Target, a YhcH/YjgK/YiaL family protein from Muribaculaceae: MIIGKLSDTQSVERLHPLFRDAFEWLRANAATAHVAGISPVVLKEGKLWANVETPQMKAREEQVLEVHRKYIDIHVPVDKVEVMGYLPTSSLKQVREAYDANRDIAFYTDAPMAYVTIQPGEFAIVTPEDAHAPIIGEGEVKKICVKVECGY

Starting antibody Fv: VH: EVQLVESGGGLVQPGGSLRLSCAASGFELLLYAMHWVRQAPGKGLEWVASIFQLPGSKSYADSVKGRFTISADTSKNTAYLQMNSLRAEDTAVYYCARDHAFSRYTWFEVRFDYWGQGTLVTVSS VL: DIQMTQSPSSLSASVGDRVTITCRASQSVSGIGVAWYQQKPGKAPKLLIYSTSKLASGVPSRFSGSRSGTDFTLTISSLQPEDFATYYCQQYYFGSGVTFGQGTKVELK

Structure prediction before any mutation:
């Protein structure tokens, strides 16, 4: 898991060929993306897209860990703080929902080992090795999640 | 206005082939999962196939695996069902259906918020 | 795979009656949402309920959905003339395909 600021991504952009495109789009668009009401925003078909949503947040005890196999996530809260739980995927033991290849997701009831706070203007990158419990907090949050194809 | 229009149904002999089309308007096909559901005369609904454009996967009912292929052409905003090695039990009205808008937080569900009018496929000697 | 067993297969009712249709999942799974559809003869199905209990857009409040364990219920609190139709439950089994119940025909008594 990597946490940082959208304004300071030079080192992170070297970690994946598509991260420069992702962070350029986020810097240009994250503050205003919800006004257009378009989701997802496809940047490269099958490789790079942004989910632009306003989910109802969940209490810490309600939220479960999720894991992906095909895509990396870049999580960006826009209008308020998001709390995210973390556990290494290799530590998962308690399956809630088996992996769904159609949606690239599985769910687990294991307890996170840590919780992080992500502010507007910040990001969290999670890979298939990072189980995460997103959208912990109260009320609705304007949020962007960029999906980046694995395999480089 | 969201619309789905199926075409390509008809009479075909056993072992034959048909290609069904589902022309979509009022939304971008790439942004939604698309499904085929069939209904034999006087029978209930049976799911046939799905295409999930993001992350780009396909799934099929066991009854049609290896014989049917779902696809989409996003430049034509059209989904397809290629049906090969047709059998009498494939006789049905075939509907295309749109899944709801993508949401990371309701991904456990498939719900068909828009349906086409259906196209009849008859497999008979 | 999850089988959805719907009951009854048909029922007769009068306008104003309370109608209850049940769908039983073959196994207990956490997080399954059930959708309910209405279908009239010669027409495509129409979404009524999603996520077990949420009304689809434009659906009257006389329709409701609930869950108890592996049993999912569609209720029509006061049957109207336009409610005579066939009703289907539907679920998506995570990592598998879509499953419908066999249908329940609601007929005028």
């Amino acid at each position: 898991m990597i946490i940082g600021k959208l304004s300071d991504t030079q080192s992170v952009e070297r970690l994946h060929p598509l991260f420069r495109d992702a962070f350029e789009w986020l810097r240009a668009n994250a503050a205003t993306a919800h006004v257009a009401g378009i989701s997802p925003v496809v940047l490269k078909e099958g490789k790079l897209w942004a989910n632009v949503e306003t989910p109802q947040m969940k209490a810490r005890e309600e939220q479960v860990l999720e894991v992906h196999r095909k895509y990396i996530d870049i999580h960006v809260p826009v209008d308020k703080v998001e709390v995210m739980g973390y556990l290494p995927t290799s530590s998962l033991k308690q399956v809630r929902e088996a992996y769904d290849a159609n949606r690239d997701i599985a769910f687990y009831t294991d307890a996170p080992m840590a919780y992080v706070t992500i502010q507007p203007g910040e990001f969290a990158i999670v890979t298939p090795e990072d189980a995460h419990a997103p959208i912990i907090g109260e009320g609705e949050v304007k949020k962007i999640c960029v999906k980046v194809e694995c395999g480089y | 206005e969201v619309q789905l229009v199926e075409s390509g149904g008809g009479l075909v002999q056993p072992g034959g082939s048909l290609r069904l089309s589902c022309a979509a308007s009022g939304f971008e096909l790439l942004l939604y999962a698309m499904h085929w559901v069939r209904q034999a005369p006087g029978k209930g609904l049976e799911w046939v196939a799905s295409i999930f454009q993001l992350p780009g996967s396909k799934s099929y009912a066991d009854s049609v695996k290896g014989r049917f292929t779902i696809s989409a052409d996003t430049s034509k905003n059209t989904a397809y069902l290629q049906m090969n090695s047709l059998r009498a039990e494939d006789t049905a009205v075939y509907y295309c259906a749109r899944d709801h808008a993508f949401s990371r937080y309701t991904w456990f569900e498939v719900r068909f918020d828009y349906w086409g009018q259906g196209t009849l496929v008859t497999v008979s000697s | 795979d999850i089988q959805m067993t719907q009951s009854p297969s048909s029922l007769s009712a009068s306008v104003g009656d309370r109608v209850t249709i049940t769908c039983r999942a073959s196994q207990s799974v956490s997080g399954i949402g059930v959708a309910w559809y209405q279908q009239k003869p010669g027409k495509a199905p129409k979404l009524l309920i999603y996520s077990t209990s949420k009304l689809a857009s434009g659906v009257p409040s006389r329709f409701s959905g609930s869950r108890s364990g592996t049993d999912f219920t569609l209720t029509i609190s006061s049957l109207q003339p336009e409610d005579f139709a066939t009703y289907y439950c539907q679920q998506y089994y995570f990592g598998s395909g879509v499953t419908f119940g066999q249908g329940t025909k609601v007929e005028l008594k």

Binder residues are marked HC (heavy chain) or LC (light chain), unmarked residues belong to the target, and numbering runs sequentially along each chain. The site combines strands carrying W49, N51, E53 and C145 with loops around P40 and from R96 to I105. At the start, HC CDR1 lies against P40 and V42, while HC CDR3 reaches the strands. HC CDR2, HC CDR3 and LC CDR3 share the loop holding N102 and R103. All structures and effects on binding here come from prediction, not laboratory testing.

Trial 1 substitutes S to I at LC position 30, where the serine grazes E97. Predicted affinity decreases. The variant has no reliable docked arrangement, so its contacts cannot be read, though a greasy side chain may be a poor neighbor for a carboxylate.

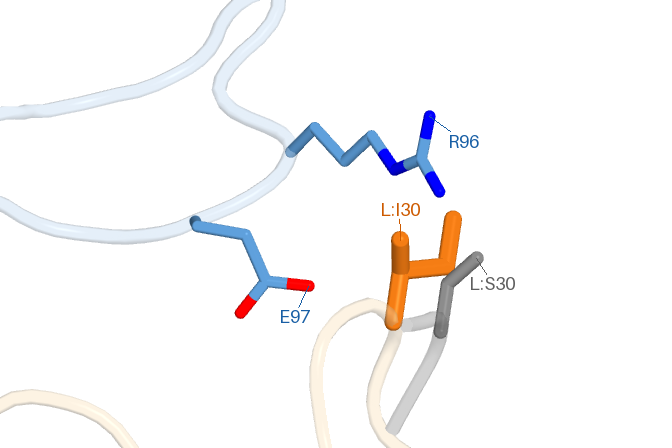
LC S to I at position 30 near R96 and E97, overlaid on the earlier design's pose, with the old side chain gray, the new one orange and target residues blue. Dashes in these pictures mark polar contacts in a single prediction; the text counts only contacts that most of the models share.

Trial 2 changes R to Q at HC position 104. The arginine forms salt bridges with E66 and D73, touches C145 and hydrogen-bonds to E53 through the backbone, but sits near the positive K147. The modelled interface improves greatly, making this the best design so far. Glutamine keeps the E53 and C145 contacts and adds a hydrogen bond to N51, although HC D99 loses its salt bridge to R103. Burying a charge beside K147 probably costs more than the arginine's salt bridges repay.

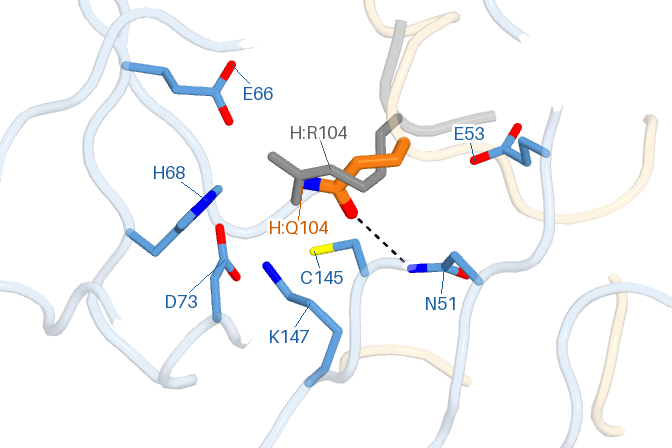
HC R to Q at position 104, with N51, E53, E66, D73, C145 and K147.

Trial 3 tries F to N at HC position 52, whose ring rests against N102 and R103. The substitution is computed to be unfavorable. Asparagine hydrogen-bonds to the N102 backbone, but HC P55 and LC Y92 both lose their contacts with N102. The ring seems to hold this loop where its neighbors can reach it.

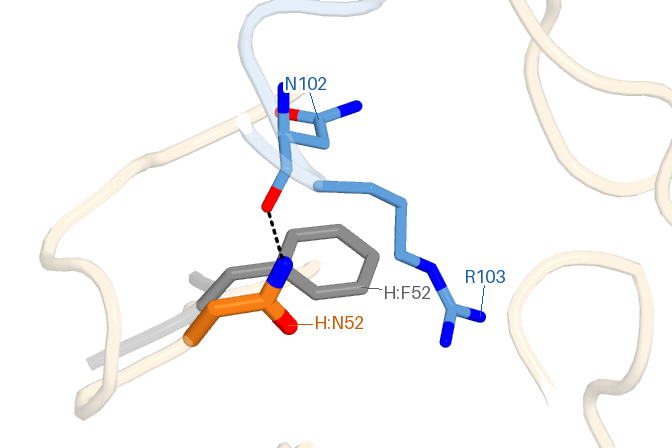
HC F to N at position 52, with N102 and R103.

Trial 4 pairs F to R at HC position 108 with Y to F at LC position 93. The HC phenylalanine lies against E97 and F107, while the LC tyrosine has no consistent contact. Predicted affinity is essentially unchanged. Neither new residue engages the target, and HC W107 slips off I105, suggesting that this packing is dispensable here.

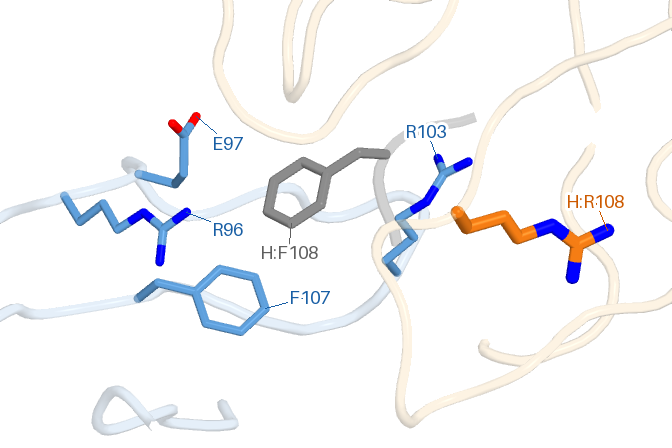
HC F to R at position 108, with R96, E97, R103 and F107.

Trial 5 makes A to Q at HC position 101 and F to Y at HC position 102. The alanine brushes S39 and the phenylalanine rests on N51. The modelled interface holds level. Glutamine lies against S39 and hydrogen-bonds to its backbone, while tyrosine shifts to P40. An exposed hydrogen bond may simply replace one with water.

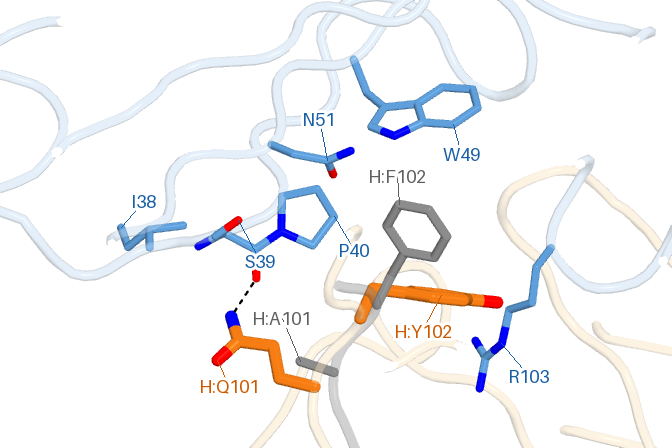
HC A to Q at position 101 and F to Y at position 102, with S39, P40, W49 and N51.

Trial 6 combines Y to N at HC position 105 with F to L at HC position 108. The tyrosine covers E53, P55 and I135, and the phenylalanine meets E97 and F107. Predicted affinity decreases sharply, and no dependable binding mode emerges. Since position 108 tolerated arginine, losing the broad tyrosine ring is the likelier cause, though it is not tested alone.

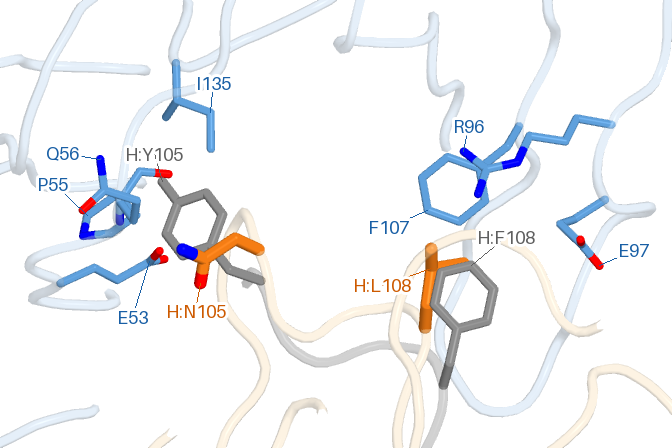
HC Y to N at position 105 and F to L at position 108, with E53, P55, E97, F107 and I135.

Trial 7 introduces A to K at HC position 101, just touching S39, and W to R at HC position 107, which lies against R103, I105 and F107. The pair is computed to be about neutral. Lysine still only skims S39. Arginine forms a salt bridge with E97 but approaches R96, and LC F94 leaves I105 and F107, so gains and losses plausibly cancel.

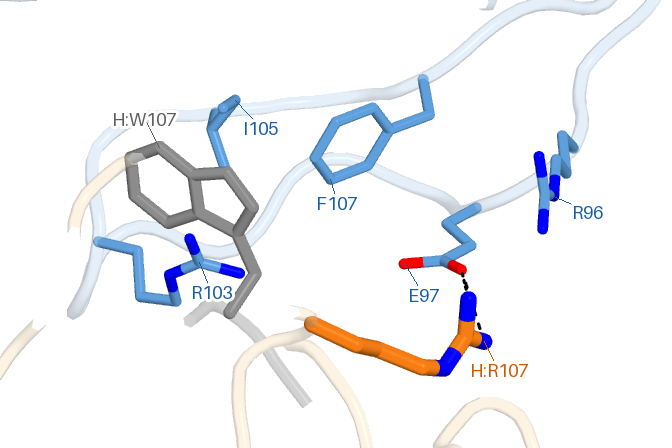
HC W to R at position 107, with R96, E97, R103, I105 and F107.

Trial 8 makes three HC substitutions: L to I at position 31, D to E at position 99 and F to Y at position 102. The old residues touch P40, R103 (faintly) and N51, respectively. Predicted affinity increases, and all three are carried forward. Isoleucine and tyrosine keep the same partners, while glutamate forms a salt bridge with R103, even as HC F108 leaves E97 and F107. Glutamate's extra reach is an appealing explanation, but the credit belongs to the set.

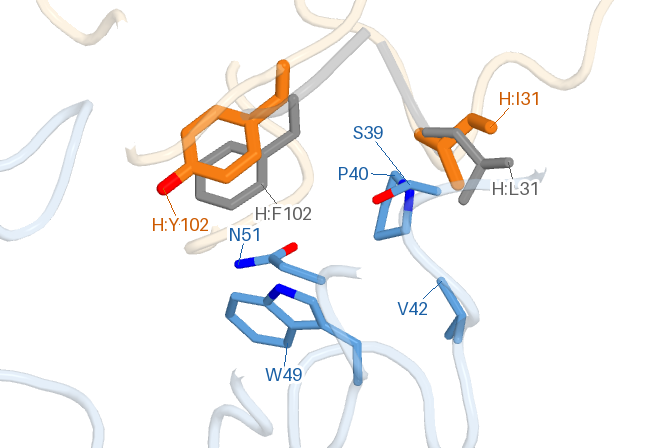
HC L to I at position 31 and F to Y at position 102, with P40, V42, W49 and N51.

Trial 9 tries S to D at HC position 57, Y to F at HC position 102 and Q to R at HC position 104. The serine hydrogen-bonds to N102, the tyrosine rests on N51, and the glutamine meets N51, E53 and C145. The modelled interface deteriorates severely. Aspartate turns to K70, phenylalanine only brushes N51 and E53, and arginine regains E66 and D73 along with its proximity to K147. HC F52, HC P55 and LC Y92 all lose N102. The arginine is suspect given trial 2, but loosening around N102 may also contribute.

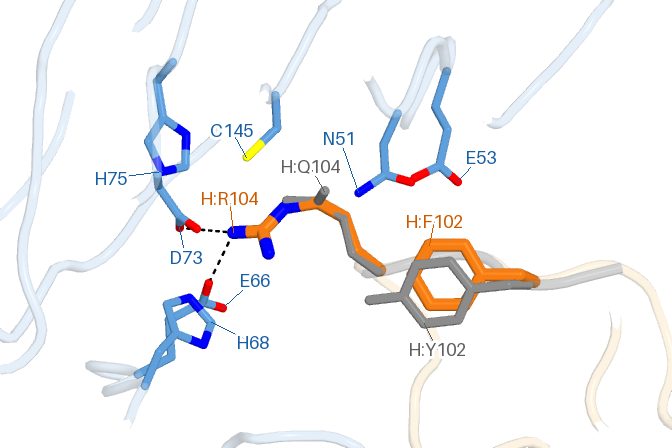
HC Q to R at position 104 and Y to F at position 102, with N51, E53, E66, D73 and C145.

Trial 10 brings together F to S at HC position 52, L to R at HC position 54 and G to D at LC position 31. The phenylalanine sits on N102 and R103, the leucine on P40 and W49, and the glycine makes no lasting contact. The combination is computed to be unfavorable. Aspartate gains a salt bridge with R96 and arginine keeps the leucine's partners, but serine disengages. Hydrogen bonds from HC P55 to Y71 and LC Y92 to N102 disappear, consistent with the ring supporting its neighbors.

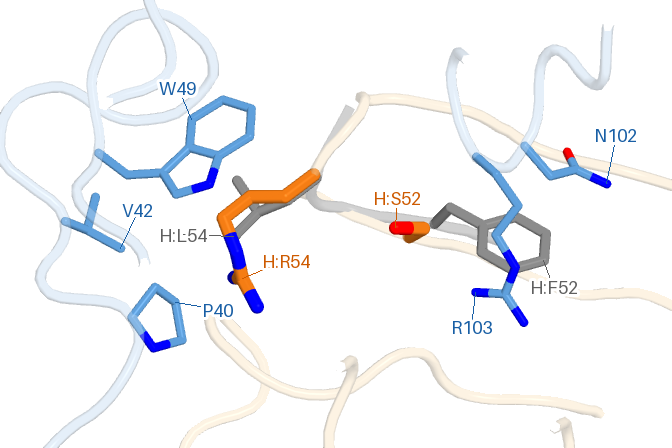
HC F to S at position 52 and L to R at position 54, with P40, W49, N102 and R103.

Trial 11 substitutes S to D at HC position 59, which hydrogen-bonds to N102, and F to K at LC position 94, which contacts E97, D100, I105 and F107. Predicted affinity decreases. Aspartate keeps the hydrogen bond. Lysine pairs with E97 and lies along A98, Y99 and D100, but leaves I105 and F107, and HC Q104 stops packing against N51. Either new charge could be costly to shield from water.

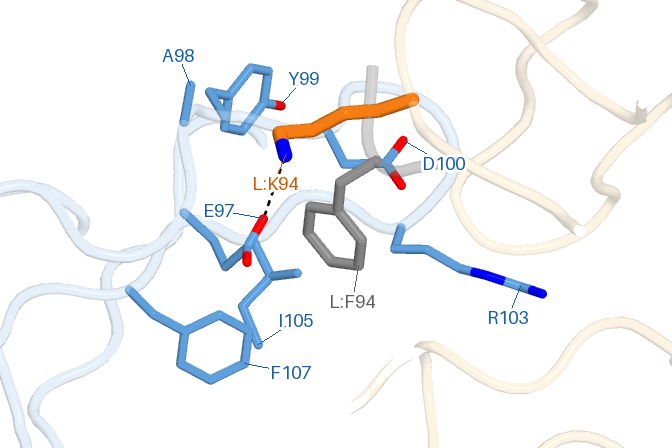
LC F to K at position 94, with E97, A98, Y99, D100, I105 and F107.

Trial 12 changes L to Y at HC position 54 and Y to I at LC position 92. The leucine contacts P40 and W49, and the LC tyrosine hydrogen-bonds to D100 and N102. The modelled interface deteriorates. The new HC tyrosine adds V42, but isoleucine has no hydroxyl and merely grazes R103. The missing hydrogen bonds probably outweigh the added packing.

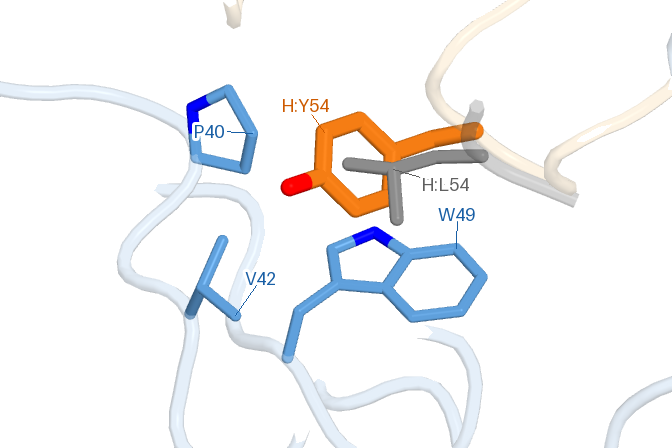
HC L to Y at position 54, with P40, V42 and W49.

Trial 13 repeats F to N at HC position 52 on the best design so far, where the ring still meets N102 and R103. Again the substitution is computed to be unfavorable. Asparagine bonds to the N102 backbone, while the LC Y92 bond to N102, the HC P55 bond to Y71 and HC Q104 packing on N51 are lost. One polar contact apparently cannot replace the ring.

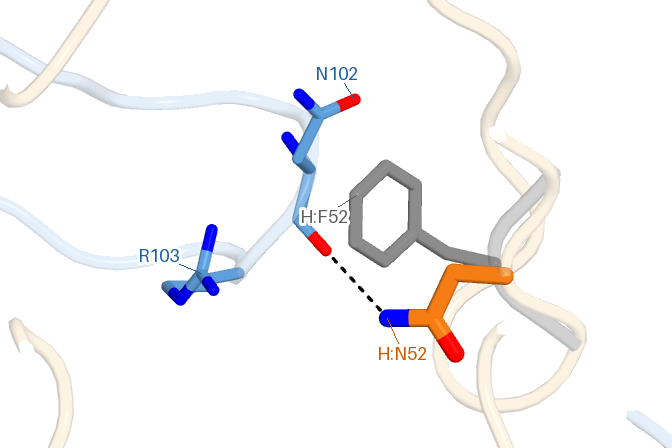
HC F to N at position 52, beside N102 and R103.

Trial 14 combines F to L at HC position 52, S to N at HC position 57 and V to P at LC position 29. The phenylalanine covers N102 and R103, the serine hydrogen-bonds to N102, and the valine brushes E97. Predicted affinity decreases steeply. Leucine retains only R103, asparagine touches N102 but bonds to the A101 backbone, and proline makes no stable contact. HC P55 and LC Y92 also lose N102, so disruption around that residue is a plausible cause.

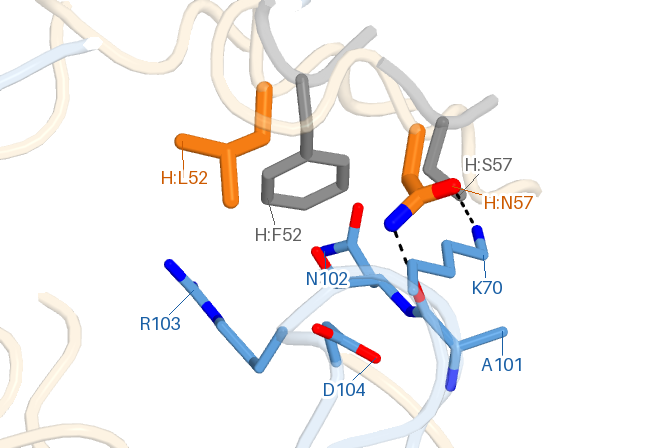
HC F to L at position 52 and S to N at position 57, with A101, N102 and R103.

Trial 15 makes W to P at HC position 107 and F to L at LC position 94. The tryptophan now touches only F107, while the phenylalanine contacts E97, D100, I105 and F107. The modelled interface improves, and both substitutions are kept. Proline nestles against R103, I105 and F107, with a backbone hydrogen bond to R103, and leucine retains only E97. HC F108 gains E97 and D100, and HC Y102 moves from N51 to R103. Together, the smaller residues may let HC CDR3 settle closer.

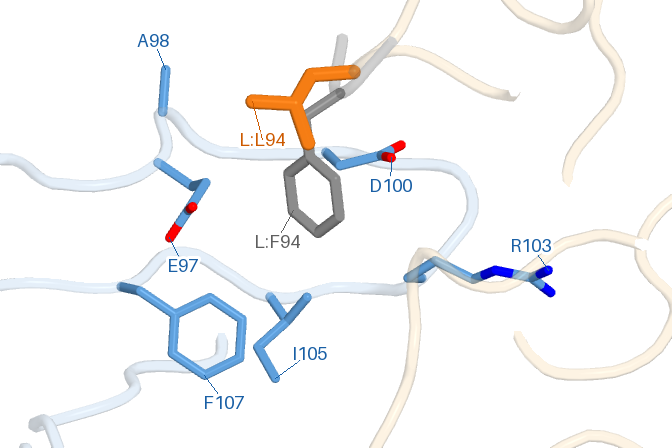
LC F to L at position 94, with E97, D100, R103, I105 and F107.

Trial 16 tries L to P at HC position 30, which contacts V42 and E45, and F to L at HC position 52, against N102 and R103. The pair is computed to be unfavorable. Proline loses contact and leucine keeps only R103. HC P55 and LC Y92 release N102, and HC P107 stops packing on R103. Either substitution could contribute, though the pattern echoes earlier losses of the ring.

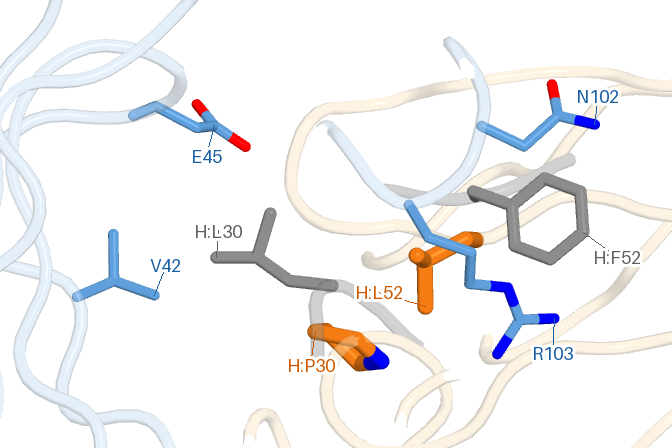
HC L to P at position 30 and F to L at position 52, with V42, E45, N102 and R103.

The best design overall comes from trial 15, with a confidently modelled interface and much higher predicted affinity than the start. It carries HC I31, E99, Y102, Q104 and P107, plus LC L94.

Its sequence: VH: EVQLVESGGGLVQPGGSLRLSCAASGFELLIYAMHWVRQAPGKGLEWVASIFQLPGSKSYADSVKGRFTISADTSKNTAYLQMNSLRAEDTAVYYCAREHAYSQYTPFEVRFDYWGQGTLVTVSS VL: DIQMTQSPSSLSASVGDRVTITCRASQSVSGIGVAWYQQKPGKAPKLLIYSTSKLASGVPSRFSGSRSGTDFTLTISSLQPEDFATYYCQQYYLGSGVTFGQGTKVELK

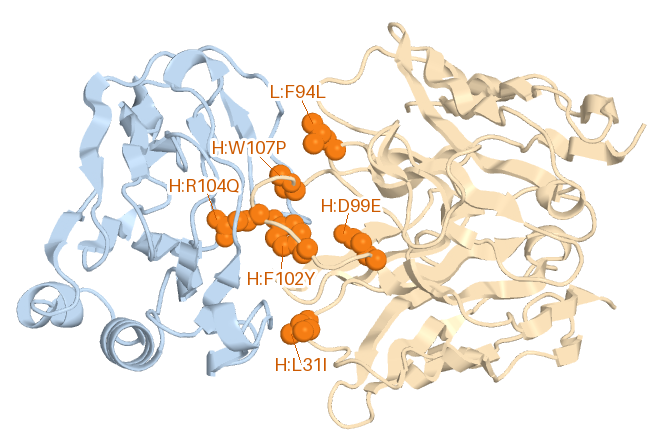
The whole final complex, with the target pale blue, the binder pale orange and side chains that differ from the start as orange spheres.

For this target, the predictions favor a close hold on N102 and R103: an aromatic ring at HC 52, hydrogen-bonding serines at HC 57 and 59, and tyrosine at LC 92. On the strands, they favor neutral glutamine at HC 104, facing N51, and a broad ring at HC 105 over P55 and I135. The evidence is clearest for HC 52 and 104, where substitutions were tested alone. Glutamate at HC 99, reaching R103, and compact nonpolar residues at HC 107 and LC 94 are supported only in combination. Nonpolar side chains at HC 30, 31 and 54 cover the patch around P40, V42 and W49.

The predictions argue against replacing HC F52, putting arginine beside K147 or placing isoleucine at LC 30. They also discourage chasing salt bridges at the expense of packing and hydrogen bonds, since new pairings with K70, R96 and E97 never accompany a computed gain.